Mutating a nanobody against a response regulatory domain-containing protein

The target, a response regulatory domain-containing protein or possibly one domain of it: MKHILIVDDDILMGKSLRRLLEHEGYRVSTAASGSEALAVLHETAADLVITDIFMPGQDGIGAIMDICRDFPKMKIIAMSGGGRLKNIDYLELARNVGAHRTFQKPFTNKELLASIQELLR

The starting nanobody, numbered sequentially along its chain: QVQLQESGGGLVQPGGSLRLSCAASGTISNILLMGWYRQAPGKERELVASILRSGKRLYAESVEGRFTISRDNVKNTLYLQMNSLKPEDTAMYYCRDFDGRSWGQGTQVTVSS

Predicted starting complex, target first:
Amino acid sequence: MKHILIVDDDILMGKSLRRLLEHEGYRVSTAASGSEALAVLHETAADLVITDIFMPGQDGIGAIMDICRDFPKMKIIAMSGGGRLKNIDYLELARNVGAHRTFQKPFTNKELLASIQELLR
Amino acid sequence: QVQLQESGGGLVQPGGSLRLSCAASGTISNILLMGWYRQAPGKERELVASILRSGKRLYAESVEGRFTISRDNVKNTLYLQMNSLKPEDTAMYYCRDFDGRSWGQGTQVTVSS
């Protein structure tokens, strides 16, 4: 059974993603911060991390860099909040520092699941 | 463990300019990513600009065309040139070394008449 860690400080979003992924047959853990995510990963192996890089009061980009440093083979999907038009492409930055796939909200469950299946294949 | 010290903040009128400096205690040439964040009272800290070791620069939309990030690997210093300053730019500005998870202590920028 593949194990996915969700890193998101939004409790409702985290619960929705967990339910979706558990229904698809994945084991799911959650973390509300990058430091909590690292603690979980040091205690329990995961096959994939899905993280929101736009967590208020936190450094989601730094969290990706930390995970890649400690777990260099970890597969990482990064998400960012929708509706922001920026010359900073947070998703481009996430890819440059180690994310394997990136999603700008809004995205469909089908799109997310397809990417998970591709990375875990 | 690179220590970071920001300077160059101050009080400036709208339309004015400031140059922030972030002096590092050690070599920065191998750091993959450095950047500037800001935090206004009552708001969350936000990324303003970043620069990769490759020289690629990324900017928040709110500062694009007005701010320029650069780094001097000889002086081990990160810069933020801020032009056409607006009251909305008022914040504490922080330098960040993403590789080492280091923050500076911050320098205050206040834009008001």

Every structure and binding outcome described here is a computational prediction, not a measurement.

What happens when the nanobody takes two mutations, L to F at position 58 in CDR2 and F to V at position 98 in CDR3? Predicted binding is reduced. Neither the variant nor the starting design can be placed reliably on the target, so there are no trustworthy contacts to compare. The starting design remains the running best.

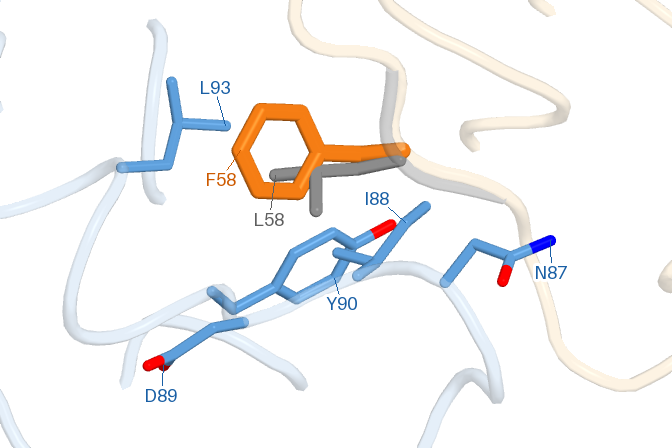
L to F at position 58, with the old binder laid onto the new pose near target N87, I88, D89, Y90 and L93; in the close-ups, old side chains are gray, new ones orange and target residues blue. In every panel, a dashed line is a polar contact in that particular model; only those that persist from model to model count as bonds in the text.

How does the nanobody fare with D to T at position 99, in CDR3? It is expected to be a weaker binder. A negative charge gives way to a small, neutral side chain, but with the binding geometry uncertain both before and after, contacts cannot explain the decline.

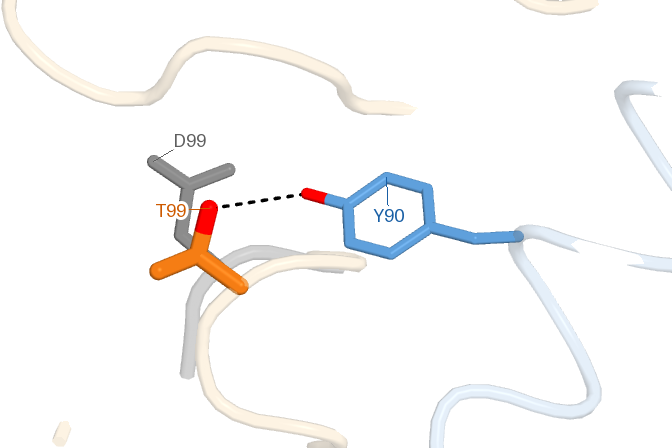
D to T at position 99 near target Y90, with the old binder laid onto the new pose.

What about D to Y at position 99? This mutation is predicted to destabilize the complex, and again no dependable pose emerges. Both a small and a large neutral replacement fall short of aspartate, which stays.

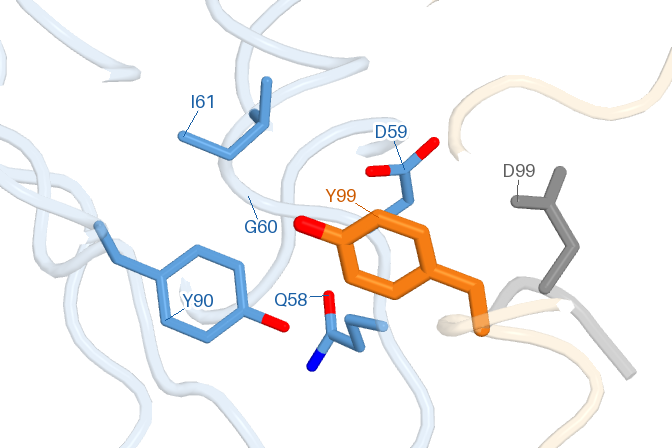
D to Y at position 99 near target Q58, D59, G60, I61 and Y90, with the old binder laid onto the new pose.

What comes of pairing L to N at position 32, in CDR1, with F to Y at position 98? The pair reduces predicted binding and is set aside. Both mutations add polar groups to oily side chains, but the nanobody's placement is still unresolved, and their effects cannot be separated.

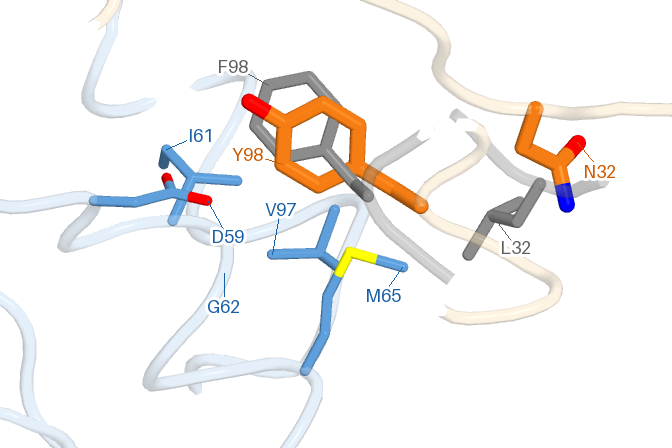
L to N at position 32 and F to Y at position 98, with target D59, I61, G62, M65 and V97.

What does S to N at position 50, in CDR2, do? A weaker binder is expected. Asparagine is a somewhat larger polar residue than serine, but without a credible pose for either, the cause is unknown. The starting design is still the running best.

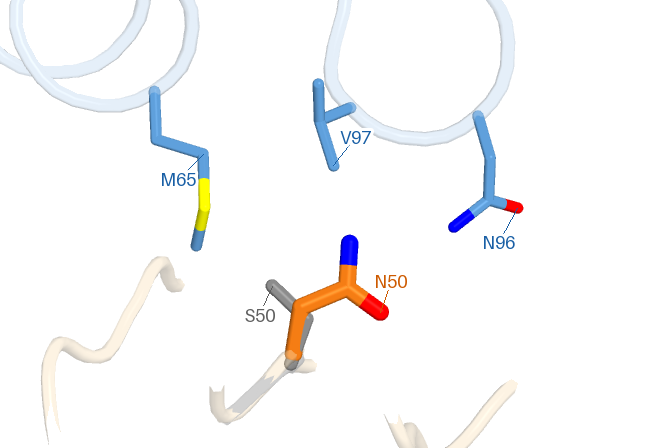
S to N at position 50 near target M65, N96 and V97, with the old binder laid onto the new pose.

How does G to R at position 100, in CDR3, affect the complex? Predicted binding is greatly improved, and this variant becomes the running best. The nanobody now has a well-defined pose, yet its R100 makes no consistent contact with the target, so direct contacts do not explain the gain. Replacing flexible glycine may restrict the loop to a useful shape, or the added positive charge may help from a distance.

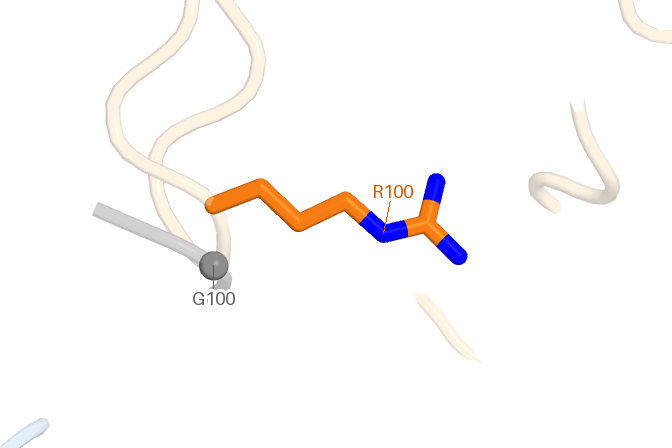
G to R at position 100, with no target residue close enough to be drawn.

With R100 in place, what is the effect of F to W at position 98? Predicted binding is essentially unchanged. Like phenylalanine, tryptophan rests against I61 and M65 on a target helix, and it adds a hydrogen bond to target D59. Meanwhile, the nanobody's K56 loses its hydrogen bond to target N96, so the gain and loss may cancel. The running best keeps F98.

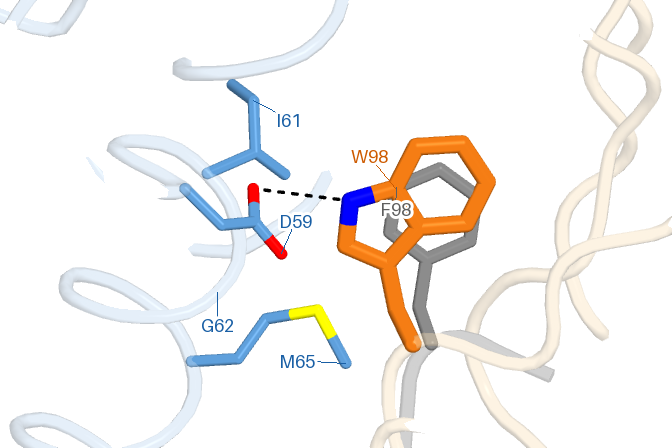
F to W at position 98, with target D59, I61, G62 and M65.

What follows from K to Q at position 56, in CDR2, together with R to N at position 101, in CDR3? The result is expected to be a much weaker binder. In the running best, K56 forms a salt bridge with target E92 and both touches and hydrogen-bonds to target N96. The nanobody's R101 forms a salt bridge with target D66 and a hydrogen bond to the backbone of target G62. Neutral amides cannot make salt bridges, which may be why the pose becomes uncertain, though this round cannot apportion the loss.

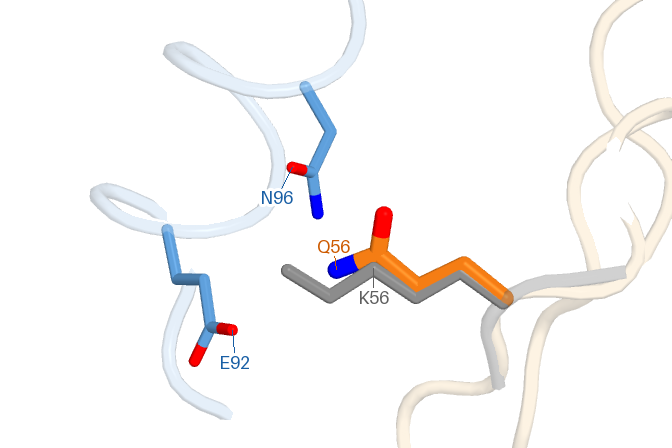
K to Q at position 56 near target E92 and N96, with the variant laid onto the earlier design's pose.

How does K to H at position 56 fare on its own? It is predicted to destabilize the complex severely, leaving no reliable pose even though the nanobody retains R101. Histidine is shorter than lysine and mostly uncharged at neutral pH, so it is probably a poor partner for target E92.

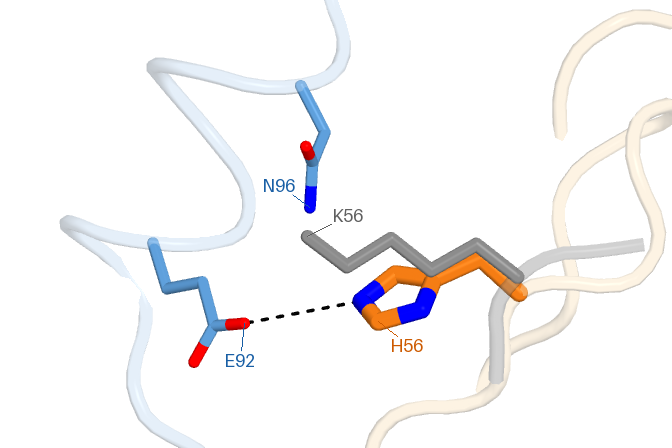
K to H at position 56, with target E92 and N96.

And K to V at position 56? Predicted binding falls sharply, and the placement is again doubtful. Valine offers neither a charge for target E92 nor a side-chain hydrogen bond for target N96. All three replacements tried here lack lysine's combination of reach and positive charge, which suggests that this is what the site needs. K56 stays.

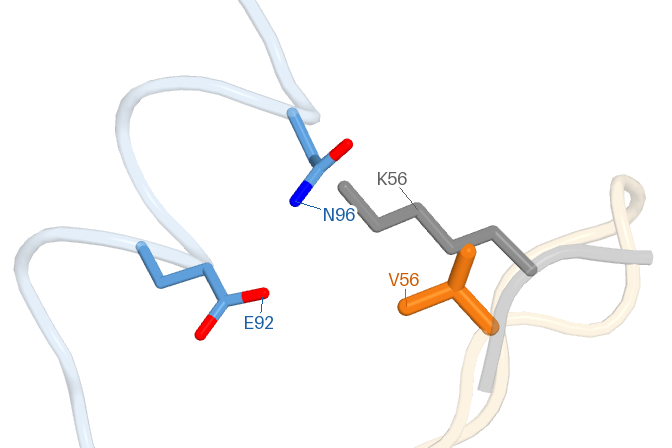
K to V at position 56, with target E92 and N96.

What does L to V at position 58 do to the running best? It is expected to make a far weaker binder. Leucine nestles against target I88, E92 and L93, whereas the shorter valine meets D89 and L93 in a shifted pose. The nanobody's K56 loses its contact and hydrogen bond with target N96, and its R101 comes close to the like-charged target R69. Leucine's extra length appears to keep the wider interface in register, and it is retained.

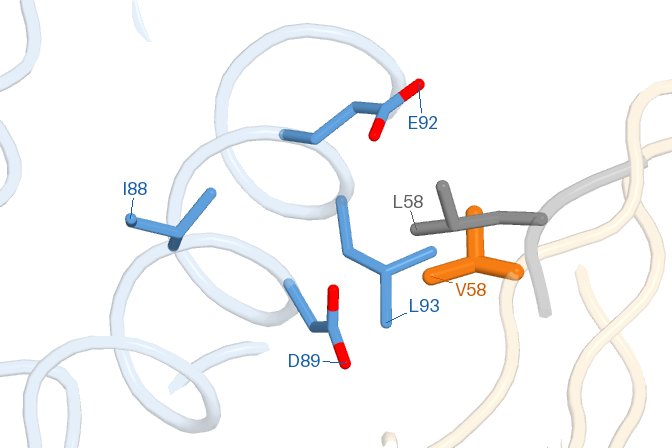
L to V at position 58, with target I88, D89, E92 and L93.

What happens with S to P at position 50 and S to N at position 54, both in CDR2? Together they are predicted to stabilize the complex, and both enter the running best. Serine 50 only grazes target L93, while proline sits against both I88 and L93, a nonpolar ring meeting two oily side chains. Position 54 has no lasting target contact before or after. The gain comes even though the nanobody's K56 loses its hydrogen bond to target N96 and its F98 loses contact with target I61. Proline's packing is a plausible cause, but neither mutation is tested alone.

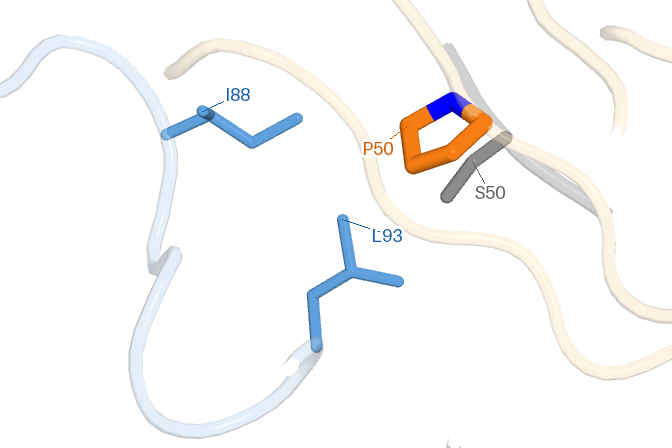
S to P at position 50, with target I88 and L93.

Next, what is the effect of L to N at position 52, in CDR2? Predicted binding is greatly reduced. Leucine lies against target N96, and with asparagine the nanobody no longer has a definite pose. Although N96 is polar, this spot seems to favor leucine's nonpolar bulk over a potential hydrogen-bond partner. L52 stays.

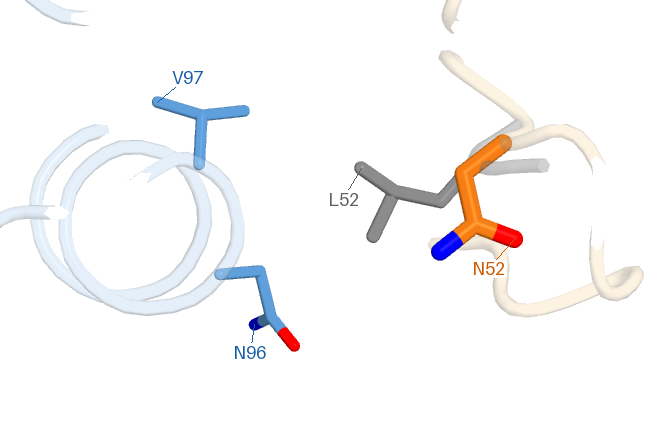
L to N at position 52 near target N96 and V97, with the variant laid onto the earlier design's pose.

How do L to D at position 58 and R to Y at position 101 work out together? The complex is predicted to be far less stable, with no dependable geometry, and both are discarded. Aspartate puts a negative charge where leucine touches target I88, L93 and the acidic E92. Tyrosine cannot keep arginine's salt bridge with target D66. Either change could account for the loss.

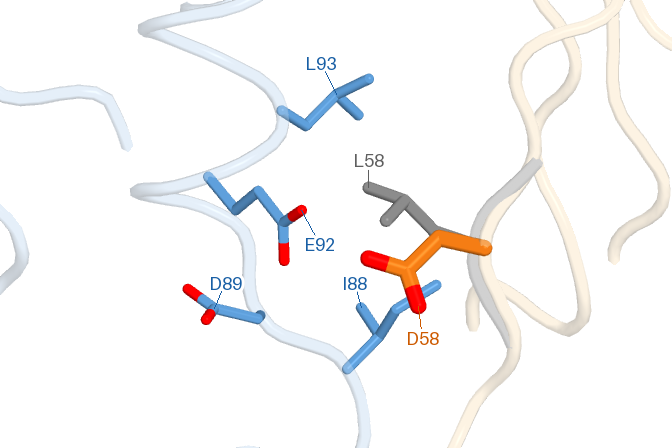
L to D at position 58 near target I88, D89, E92 and L93, with the variant laid onto the earlier design's pose.

What of Y to A at position 59, at the end of CDR2, combined with F to S at position 98? This variant is expected to be a weaker binder and is not kept. Alanine brushes target N87 and I88 just as tyrosine does, and serine still touches target M65. Since the partners are the same, they do not explain the result. Losing two aromatic rings may mean less buried surface, or less support for the nanobody's own loops.

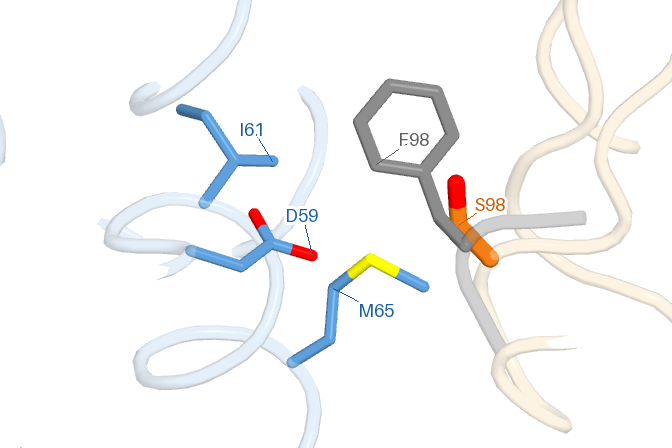
F to S at position 98, with target D59, I61 and M65.

What does F to W at position 98 do now that the nanobody carries P50 and N54? Predicted binding is improved, and W98 joins the running best. Both rings lie against target M65 and no new partner appears, so the reason is uncertain, though the broader tryptophan may cover the methionine better. This same mutation made no real difference earlier, when it came at the cost of a K56 hydrogen bond that the running best has since given up. A mutation's value can depend on the rest of the sequence.

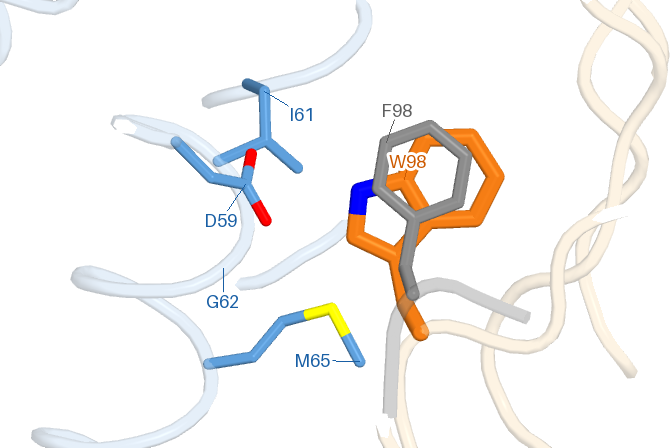
F to W at position 98, with target D59, I61, G62 and M65.

How does the design respond to L to H at position 58? A much weaker binder is expected. Histidine touches target D89 in place of leucine's partners I88, E92 and L93. Elsewhere, the nanobody's L52 gains contact with target L93, its D99 meets target M65, and its W98 hydrogen-bonds to target D59. However, its L33 leaves target L93, its K56 leaves target N96, and its E61 loses a backbone-to-backbone hydrogen bond with target N87. A flat, polar ring probably fits this spot poorly, and the new contacts do not appear to compensate. L58 stays.

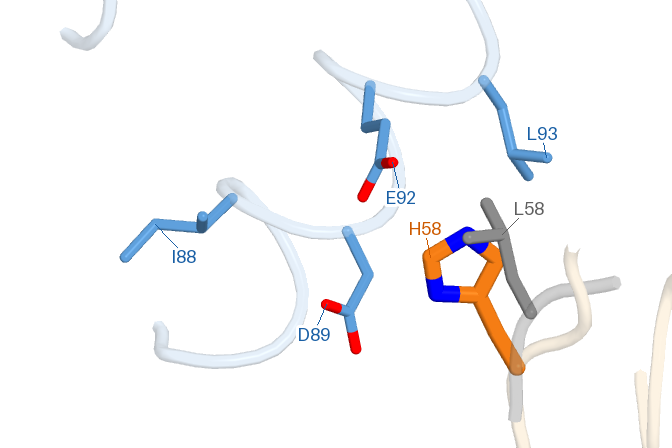
L to H at position 58, with target I88, D89, E92 and L93.

What results from Y to H at position 59 along with R to D at position 101? Predicted binding drops steeply, the pose can no longer be trusted, and neither mutation is kept. The nanobody's Y59 only lightly touches target N87 and I88, while its R101 forms a salt bridge with target D66 despite lying near the positive R69. Aspartate might suit R69, but it would repel D66. The charge reversal is the likelier cause, although this round does not isolate it.

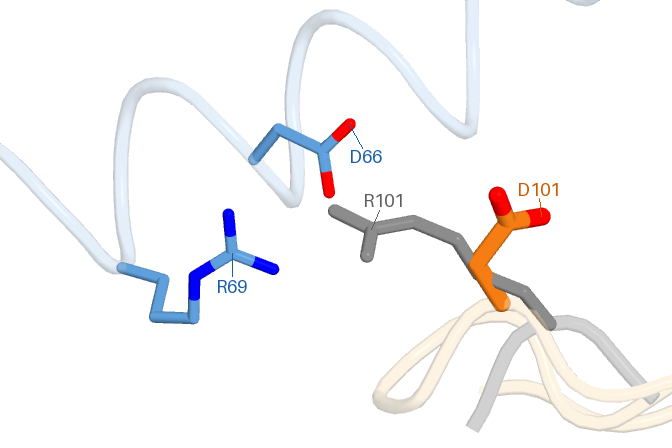
R to D at position 101, with target D66 and R69.

What happens with P to Y at position 50 and L to T at position 52? The pair is predicted to destabilize the complex greatly, and no clear placement remains. Tyrosine may be too bulky for the space proline fills against target I88 and L93, while threonine is shorter and more polar than the leucine that rests on target N96. Their effects cannot be told apart, and the running best stands.

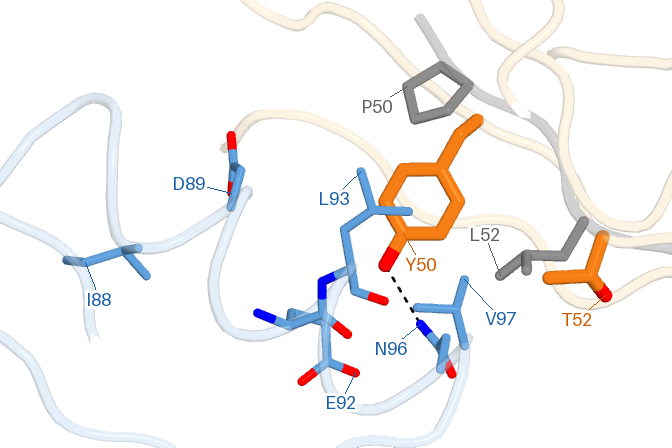
P to Y at position 50 and L to T at position 52, with target I88, D89, E92, L93, N96 and V97.

The best design overall carries S to P at position 50, S to N at position 54, F to W at position 98 and G to R at position 100. It has a confidently modelled interface and is expected to be a much stronger binder than the starting nanobody.

Its sequence: QVQLQESGGGLVQPGGSLRLSCAASGTISNILLMGWYRQAPGKERELVAPILRNGKRLYAESVEGRFTISRDNVKNTLYLQMNSLKPEDTAMYYCRDWDRRSWGQGTQVTVSS

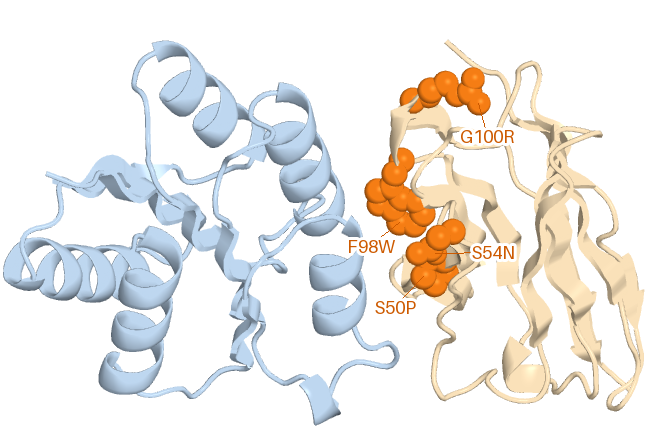
The whole final complex, with the target pale blue, the binder pale orange and the side chains that differ from the start as orange spheres.

So what does this target want from a binder? The predictions favor nonpolar side chains over the surface formed by target M65, I88, L93 and V97. On the nanobody, that means leucine at 58 and compact proline at 50 against I88 and L93, a large aromatic at 98 over M65, and leucine at 52 beside target N96. The nanobody's L32 and L33 add cover over M65, reaching V97 and L93 respectively, and its L47 meets target I88 and Y90.

Around this surface, the predictions favor long, positively charged side chains facing the target's acids: K56 for E92, R101 for D66 and R96 for D59. The nanobody's framework residues E46, E61 and S62 also hydrogen-bond to target N87. Of these positions, only 56 is tested alone, and 101 changes only in pairs. Arginine at 100 is strongly favored over glycine, even without a target contact.

The changes to avoid, according to the predictions, are removing the positive charge at 56 and probably at 101, putting shorter or polar residues at 52 or 58, and possibly crowding position 50 with a bulky ring.